# Mutating a nanobody against a Nitrospira LuxR-type domain

The binder covers a mostly helical surface of an HTH luxR-type domain-containing protein from Nitrospira sp. Leucines form a nonpolar patch there, bordered by arginines, an aspartate and exposed backbone groups. All structures and outcomes below come from computation, and none has been measured experimentally.

Target sequence: MGSRITGRERVFRLGPQPTLTLRERLILDGLWSGKSTNQIAEQLGLSLNSIKAVRHRLLRKYQASNAAQLVRAALAHGDLTVV

Starting nanobody (VHH): QVQLVESGGGLVQAGGSLRLSCAVSGRNIRRYVMGWFRQAPGKEREFVAGINWVFGSTYVADSAKGRFTISRDNAKNSVYLQMDSLKPEDTALYYCAAISPNGDSLFYDSSGYNYWGQGTQVTVSS

Structure prediction before any mutation:
């Protein structure tokens, strides 16, 4: 529950969370889980073109240029959690 | 195509715990995100927690963080909501719901969910 004062140094966040659609959320989760684009498409029943389009939107929402930057930004926003 | 059956609701004293279950059956259930919603009298249905079946990621509403835990059992095709430290304001009809990734719906927006259970009542007495 940490208060803002005591909890500030325990949480590293870089600003407000972007609003994510379901598909954006799922694809972000798949990338975090180490899945390839092909694996994500197969497991979700979506086309590769759909995955690529959503990934492009995710990159823009997080101001990232690649999957690694995307994951780092999502962790900083608190949209992913280190287990 | 997807059927959901909730169980585990009941009457409990404040500070107590309940575990809700949602048995899921149907085709391609693994591609769905499962969610728990609740509706108290006179209020709108609100998102409580969700789990992405495929990747196991969880999402928990701020009102439930630290108290409620969502989990899944792939062998039993079931989703669970463990509710601890219950408060009278948690009193509501709790619904299990499923949404497929076929559009741009928000995972916490009840209007986008395709399948719903009948609900299970949770009543927390003070």
């Amino acid at each position: 529950m940490g208060s803002r004062i005591t909890g500030r140094e325990r949480v590293f966040r870089l600003g407000p969370q972007p609003t994510l659609t379901l598909r954006e959320r799922l694809i972000l989760d798949g990338l975090w889980s180490g899945k390839s684009t092909n694996q994500i498409a197969e497991q979700l029943g979506l086309s590769l073109n759909s995955i690529k389009a959503v990934r492009h939107r995710l990159l823009r929402k997080y101001q990232a240029s690649n999957a690694a930057q995307l994951v780092r930004a999502a962790l900083a926003h608190g949209d992913l959690t280190v287990v | 195509q997807v059927q959901l059956v909730e169980s585990g609701g009941g009457l409990v004293q404040a500070g107590g715990s309940l575990r809700l279950s949602c048995a899921v059956s149907g085709r391609n259930i693994r591609r769905y995100v499962m969610g728990w919603f609740r509706q108290a009298p006179g209020k709108e249905r609100e998102f409580v927690a969700g789990i992405n079946w495929v990747f196991g990621s969880t999402y928990v509403a701020d009102s439930a963080k630290g108290r409620f835990t969502i989990s899944r059992d792939n062998a039993k095709n079931s989703v669970y909501l463990q509710m601890d430290s219950l408060k009278p304001e948690d009193t509501a009809l709790y619904y299990c719901a499923a949404i497929s990734p076929n559009g741009d719906s928000l995972f916490y927006d009840s209007s986008g969910y395709n399948y719903w259970g009948q609900g299970t009542q949770v009543t927390v007495s003070s």

Numbering runs sequentially along each chain and follows no antibody scheme. At the start, binder Phe55 in CDR2 lies against target Asp29, Gly30, Lys35, Ile40 and Leu44, while binder Tyr59 hydrogen-bonds to Asp29. CDR3 runs past target Leu22 and Arg23, and CDR1 reaches target Leu26 and Gly45. All mutations are in the binder, and each mutant is compared with the parent sequence, the best design at that point.

## p.Asn52Met, p.Phe55Asp, p.Tyr59Glu and p.Pro101Met

This combined change is predicted to hurt binding severely, and the mutant has no reliable pose. In the parent, binder Asn52 and Pro101 touch target Leu26, and both replaced aromatic rings contact target Asp29. New carboxylates near that aspartate could repel it while sacrificing nonpolar contact, though no single mutation can be blamed.

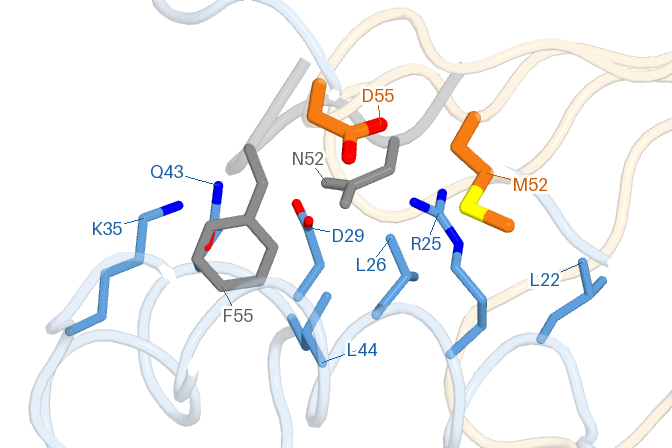
p.Phe55Asp and p.Asn52Met, with old side chains in gray, new ones in orange and target residues, including Leu26, Asp29 and Leu44, in blue. Here and below, any dashes link polar atoms that lie close in one sampled model; a bond that most other predictions lack is treated as absent in the text.

## p.Phe55Leu

p.Phe55Leu is predicted to weaken binding to the target. The mutant cannot be placed with confidence. Leucine remains hydrophobic, so the likely problem is that it is too small, or the wrong shape, to cover the surface between target Gly30 and Leu44 as the ring does.

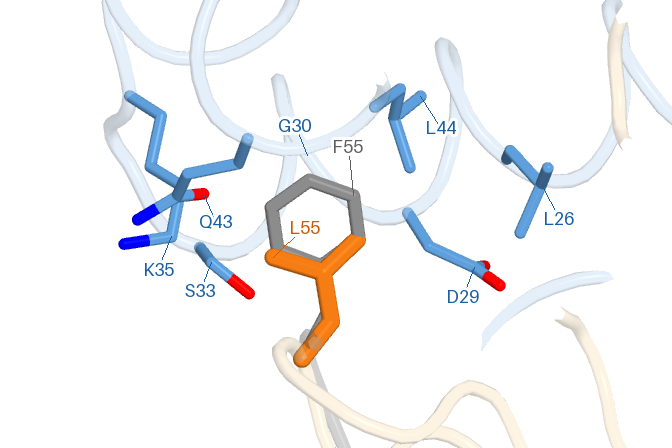
p.Phe55Leu beside target Asp29, Gly30, Lys35 and Leu44.

## p.Tyr59Gln and p.Tyr108Leu

Against the parent sequence, this pair is predicted to make a much poorer binder, with no dependable pose. Binder Tyr59 normally rests on target Arg25 and hydrogen-bonds to Asp29, whereas binder Tyr108 only grazes target Thr19. Losing Tyr59 is therefore the more plausible cause, although it is not tested separately.

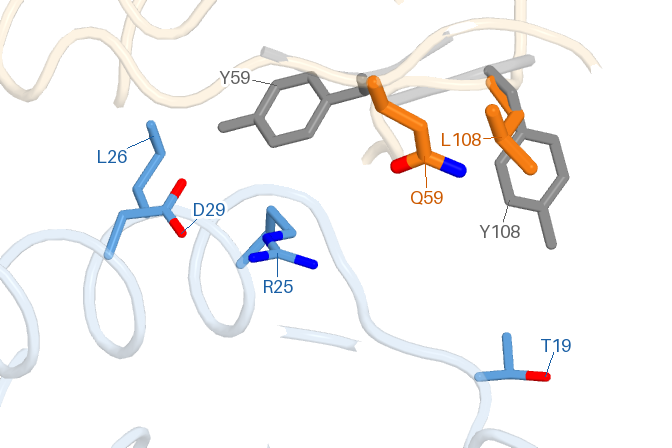
p.Tyr59Gln and p.Tyr108Leu laid onto the parent's pose, with target Thr19, Arg25 and Asp29.

## p.Met34Ile, p.Asn52Ile, p.Asn102Asp and p.Gly103Ser

Predicted binding under these mutations is roughly preserved, and the parent sequence stays. In a shifted pose, binder Ile52 reaches target Asp29 as well as Leu26, but Ser103 lacks the backbone hydrogen bond that glycine makes to target Arg23. Binder Val33 and Pro101 also leave Leu26, while Ile34 and Asp102 make little or no contact. Gains and losses may cancel.

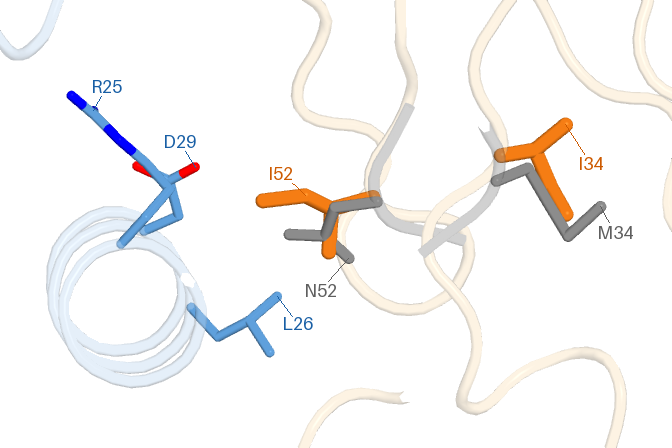
p.Asn52Ile and p.Met34Ile, with target Arg25, Leu26 and Asp29.

## p.Asp104Phe

The p.Asp104Phe change hurts predicted binding and leaves the pose uncertain. Binder Asp104 forms salt bridges with target Arg23 and Arg57 and sits against Thr21. A bulky, uncharged ring cannot supply that pairing, which suggests that this basic corner suits a small acidic side chain.

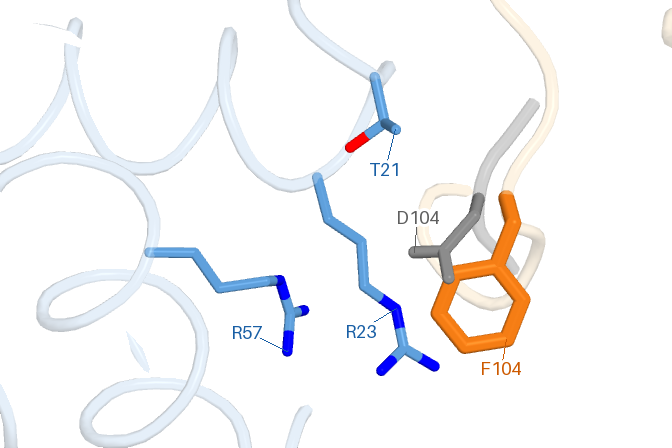
p.Asp104Phe beside target Thr21, Arg23 and Arg57.

## p.Pro101Tyr

p.Pro101Tyr leaves computed binding essentially unchanged and is not kept. Proline touches target Leu26, whereas tyrosine also reaches Leu22, Leu44 and Leu46 and hydrogen-bonds to Arg23 and the Leu44 backbone. However, binder Asp104 loses its salt bridge to target Arg23, which may offset the broader coverage.

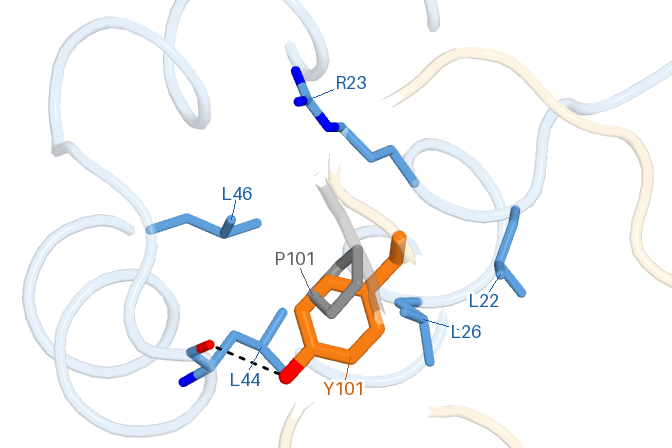
p.Pro101Tyr among target Leu22, Arg23, Leu26, Leu44 and Leu46.

## p.Leu106Phe

Against the parent sequence, p.Leu106Phe is predicted to give a better binder. Leucine only skims the target stretch from Thr19 to Leu22, while phenylalanine settles onto Thr19, Leu20 and Thr21 as the pose adjusts. A broad, flat ring probably lies along this loop more closely than a branched chain can. The mutation joins the parent sequence.

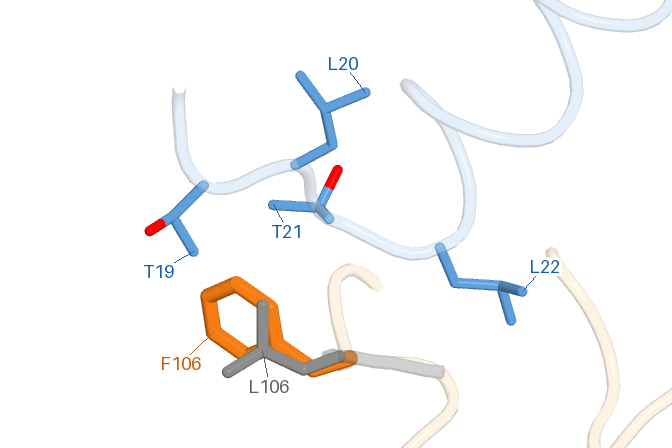
p.Leu106Phe beside target Thr19, Leu20, Thr21 and Leu22.

## p.Val54Ile, p.Ser57His, p.Ser100Arg and p.Phe107Met

Modelled binding under this set is about the same, so it is not carried forward. Binder His57 trades the serine's hydrogen bond with target Asp29 for one with Ser33 and adds contact with Trp32. Binder residue 107 moves from target Arg25 to Leu22, and binder Phe55 loses target Leu44. The interface seems rearranged without net benefit.

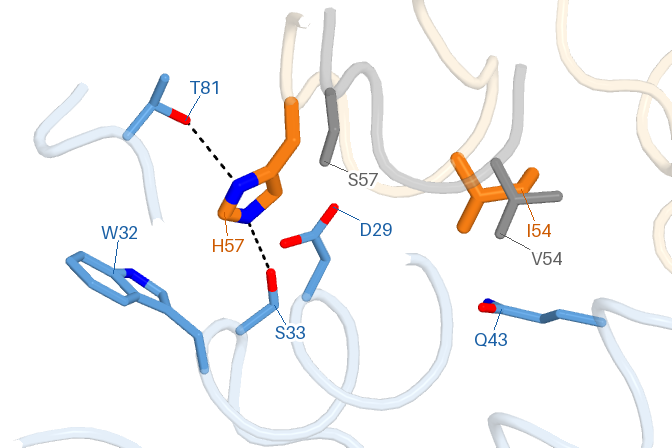
p.Ser57His and p.Val54Ile, with target Asp29, Trp32, Ser33 and Gln43.

## p.Pro101Tyr in the Phe106 background

The p.Pro101Tyr change is again about neutral for predicted binding, and the parent sequence stands. Tyrosine spreads over the same target leucines as before. This time binder Asp104 loses its salt bridge to target Arg57, binder Gly103 its hydrogen bond to Arg23, and binder Arg31 its contact with Leu44. Accommodating the ring may cost as much as it contributes.

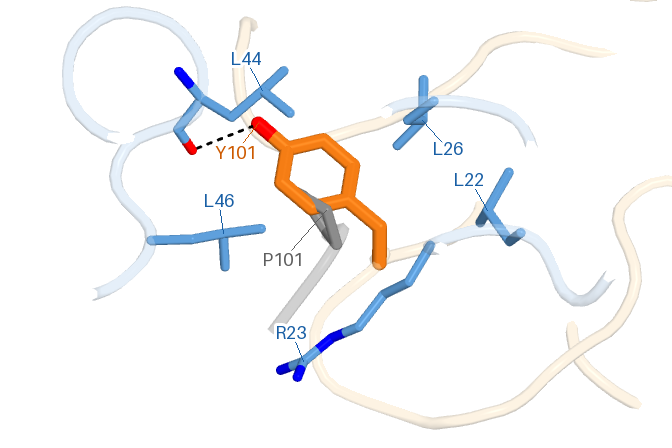
p.Pro101Tyr with target Leu22, Arg23, Leu26, Leu44 and Leu46.

## p.Phe55Trp, p.Pro101Tyr, p.Asn102Asp and p.Phe107Leu

Together these mutations are predicted to strengthen binding, and all four are carried forward. Binder Trp55 covers much of the phenylalanine's site, giving up target Asp29 but adding packing and a hydrogen bond at Gln43. Binder Tyr101 spans the leucine patch, and Leu107 contacts target Leu22 in place of Arg25. Binder Asp102 keeps a backbone hydrogen bond to target Arg23 while bringing a negative charge nearby. Binder Ser57 lets go of target Asp29.

Since Tyr101 alone is neutral in this parent, the gain appears to need at least one of the other mutations.

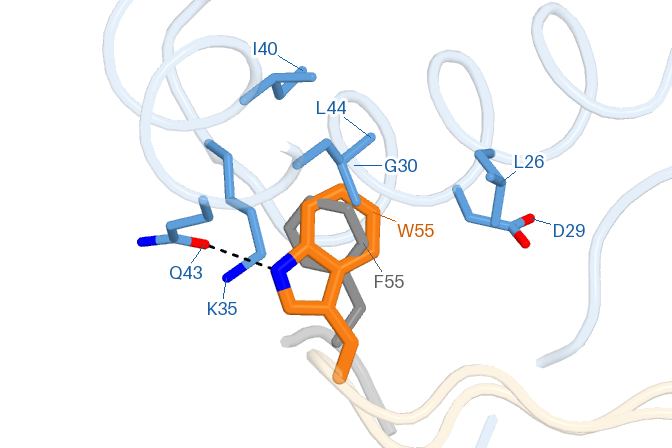
p.Phe55Trp beside target Gly30, Lys35, Ile40, Gln43 and Leu44.

## p.Arg31Tyr, p.Tyr59Asn, p.Ser105Gly and p.Tyr108Trp

Compared with the parent sequence, this mutant is expected to be a far poorer binder, and no convincing pose emerges. It alters residues that hydrogen-bond in the parent: binder Arg31 to the target Gly45 backbone, Tyr59 to target Asp29, and Ser105 to the target Leu22 backbone. Asparagine may be too short to replace tyrosine, and glycine may loosen CDR3, but these effects cannot be separated.

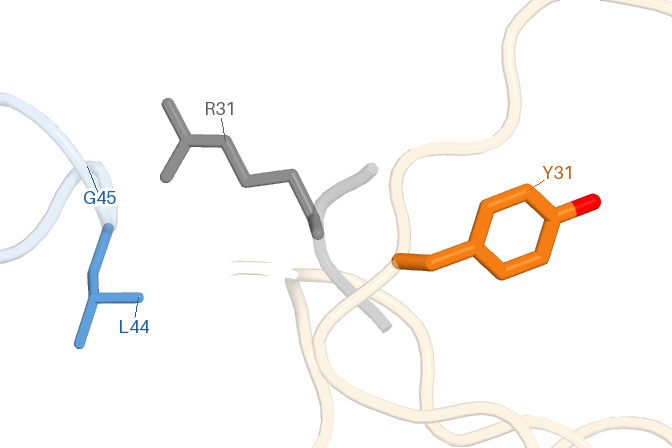
p.Arg31Tyr laid onto the parent's pose, with target Leu44 and Gly45.

## p.Gly103Trp

Predicted binding under p.Gly103Trp is preserved, and the parent sequence is retained. Like glycine, tryptophan only brushes target Arg23, so its bulk appears tolerated but little used. Elsewhere, binder Tyr101 gains a backbone hydrogen bond to that arginine as binder Asp104 loses its salt bridge to it.

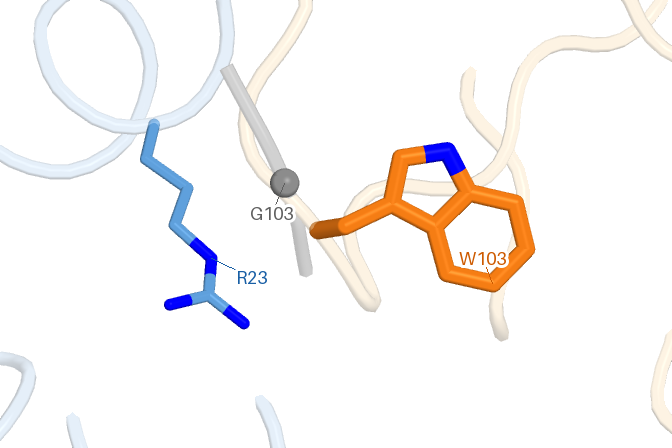
p.Gly103Trp beside target Arg23.

## p.Val33Phe, p.Val54Arg, p.Gly103Glu and p.Tyr108Phe

This combined change is computed to hurt binding badly. Binder Phe33 keeps target Leu22 but loses Leu26, and Arg54 replaces packing against target Gln43 with a hydrogen bond to its backbone. Binder Glu103 and Phe108 hardly engage. Meanwhile, binder Arg31 and Tyr101 lose their hydrogen bonds to the target backbone at Gly45 and Leu44. The larger residues may disturb their neighbours' fit.

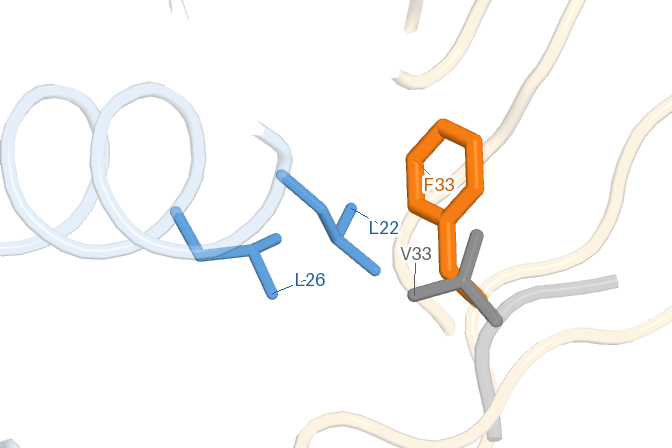
p.Val33Phe beside target Leu22 and Leu26.

## p.Asn52Val and p.Gly103Trp

This pair strengthens predicted binding, and both mutations enter the parent sequence. Binder Val52 touches target Leu26 as asparagine does, and Trp103 remains peripheral. Binder Trp55 now reaches Leu26 too, and Asp104 gains a hydrogen bond to target Thr21, although binder Val33 draws away from the leucines.

Because p.Gly103Trp alone is neutral, the improvement points to Val52, by itself or together with Trp103. A compact nonpolar side chain plausibly suits target Leu26 better than an amide does.

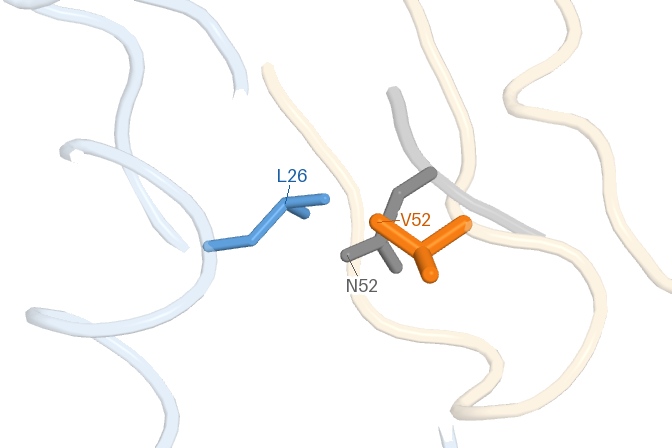
p.Asn52Val beside target Leu26.

## p.Ser100Arg, p.Tyr101Phe, p.Ser105Thr and p.Tyr108Phe

Against the parent sequence, these mutations are predicted to leave a poorer binder. The pose moves, binder Phe101 lacks the tyrosine's contacts with target Leu22 and Leu46, and binder Arg31 loses its hydrogen bond to target Gly45. Contacts at the other mutated positions are unchanged. The missing hydroxyl is thus a reasonable suspect, though an unproven one.

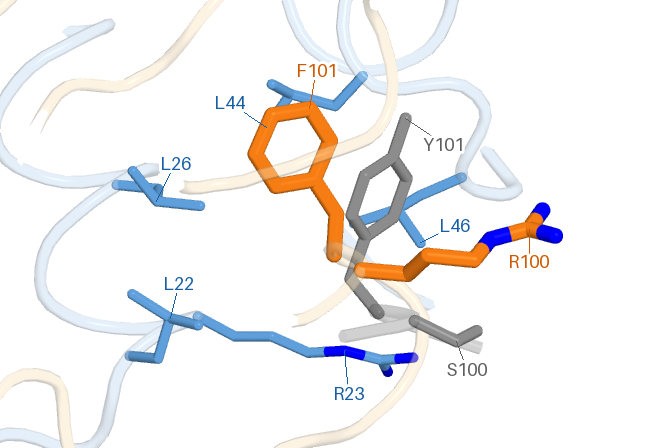
p.Tyr101Phe and p.Ser100Arg, with target Leu22, Leu26, Leu44 and Leu46.

## p.Arg31Gln, p.Val33Trp, p.Asp102Ile and p.Asp104Glu

Modelled binding under this set is greatly impaired, with no trustworthy pose. In the parent, binder Asp104 fits closely among target Thr21, Leu22, Arg23 and Arg57, so even glutamate may be too long. Crowding at binder position 33, or the loss of charge at 31 and 102, could equally contribute.

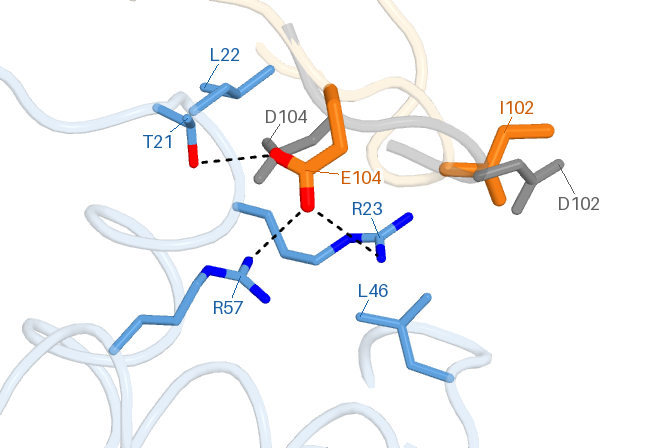
p.Asp104Glu and p.Asp102Ile, with target Thr21, Arg23 and Arg57.

## p.Arg31Leu, p.Asp102Leu, p.Leu107Arg and p.Tyr108Lys

This change is expected to hurt binding sharply, and the mutant's placement is unresolved. Binder Arg107 puts a charge where leucine meets target Leu22, and CDR3 as a whole becomes more positive near the target's arginines. Binder Leu31 may also forfeit the hydrogen bond to target Gly45. Any of these could be responsible.

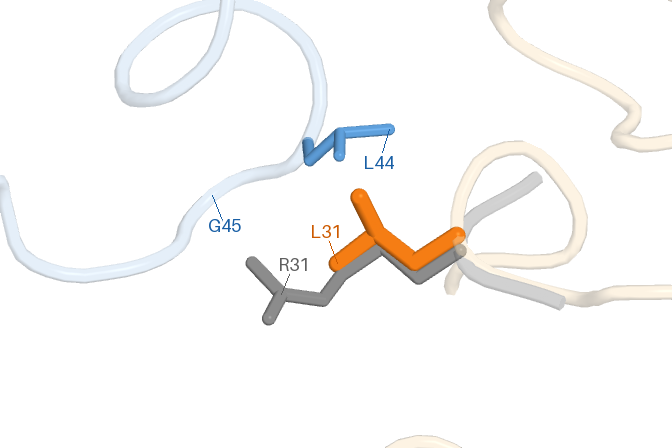
p.Arg31Leu laid onto the parent's pose, with target Leu44 and Gly45.

## p.Val54Ser

p.Val54Ser is predicted to weaken binding to the target. Valine makes only glancing contact with target Gln43 and Leu44. Serine hydrogen-bonds to the Gln43 backbone, but the pose shifts and binder Trp55 loses its own hydrogen bond to Gln43. The new polar contact seems to come at the expense of a better arrangement.

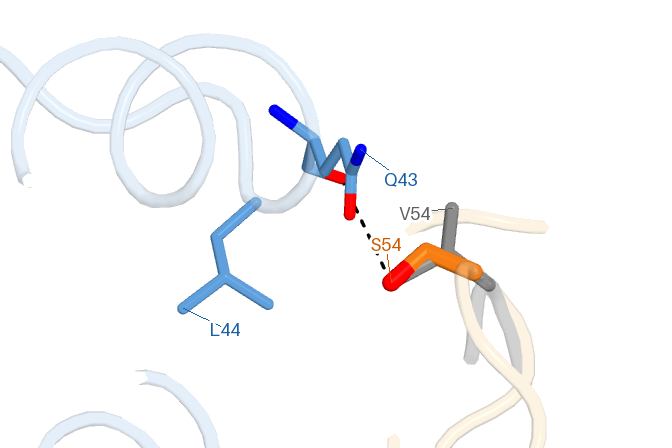
p.Val54Ser beside target Gln43 and Leu44.

## The resulting design and the target's preferences

The best design carries p.Asn52Val, p.Phe55Trp, p.Pro101Tyr, p.Asn102Asp, p.Gly103Trp, p.Leu106Phe and p.Phe107Leu. It is predicted to bind far better than the starting nanobody, and its interface is modelled with confidence.

Final sequence: QVQLVESGGGLVQAGGSLRLSCAVSGRNIRRYVMGWFRQAPGKEREFVAGIVWVWGSTYVADSAKGRFTISRDNAKNSVYLQMDSLKPEDTALYYCAAISYDWDSFLYDSSGYNYWGQGTQVTVSS

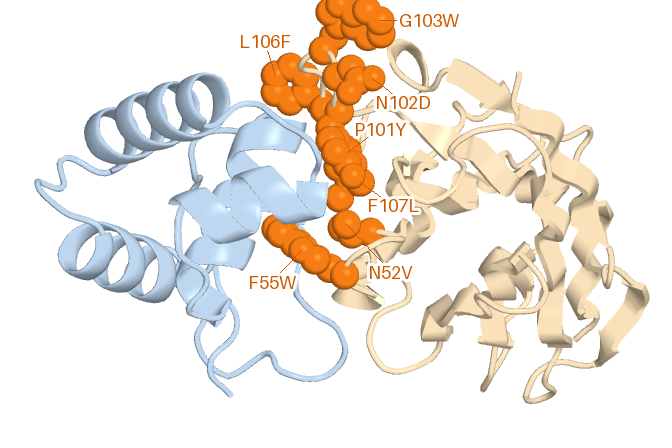
The whole final complex, with the target in pale blue, the binder in pale orange and side chains that differ from the start as orange spheres.

The predictions favor broad nonpolar coverage. That means a large aromatic at binder position 55, between target Gly30 and Leu44, and phenylalanine at 106, along the target loop from Thr19 to Thr21. Binder Val52, Tyr101 and Leu107 cover the leucine patch, although their benefit appears only in combinations.

Around this core, the favored design keeps binder Asp104 by target Arg23 and Arg57, and binder Tyr59 on target Arg25 and Asp29. Binder Arg31 and Ser105 hold the target backbone at Gly45 and Leu22, while binder position 103 tolerates bulk.

Single mutations argue against leucine at binder position 55, phenylalanine at 104 and serine at 54. With less certainty, the combined mutants argue against replacing Tyr59 or Arg31, enlarging Val33, placing acids near target Asp29, or making CDR3 strongly positive. Added contacts tend to bring no predicted gain when they displace useful ones nearby.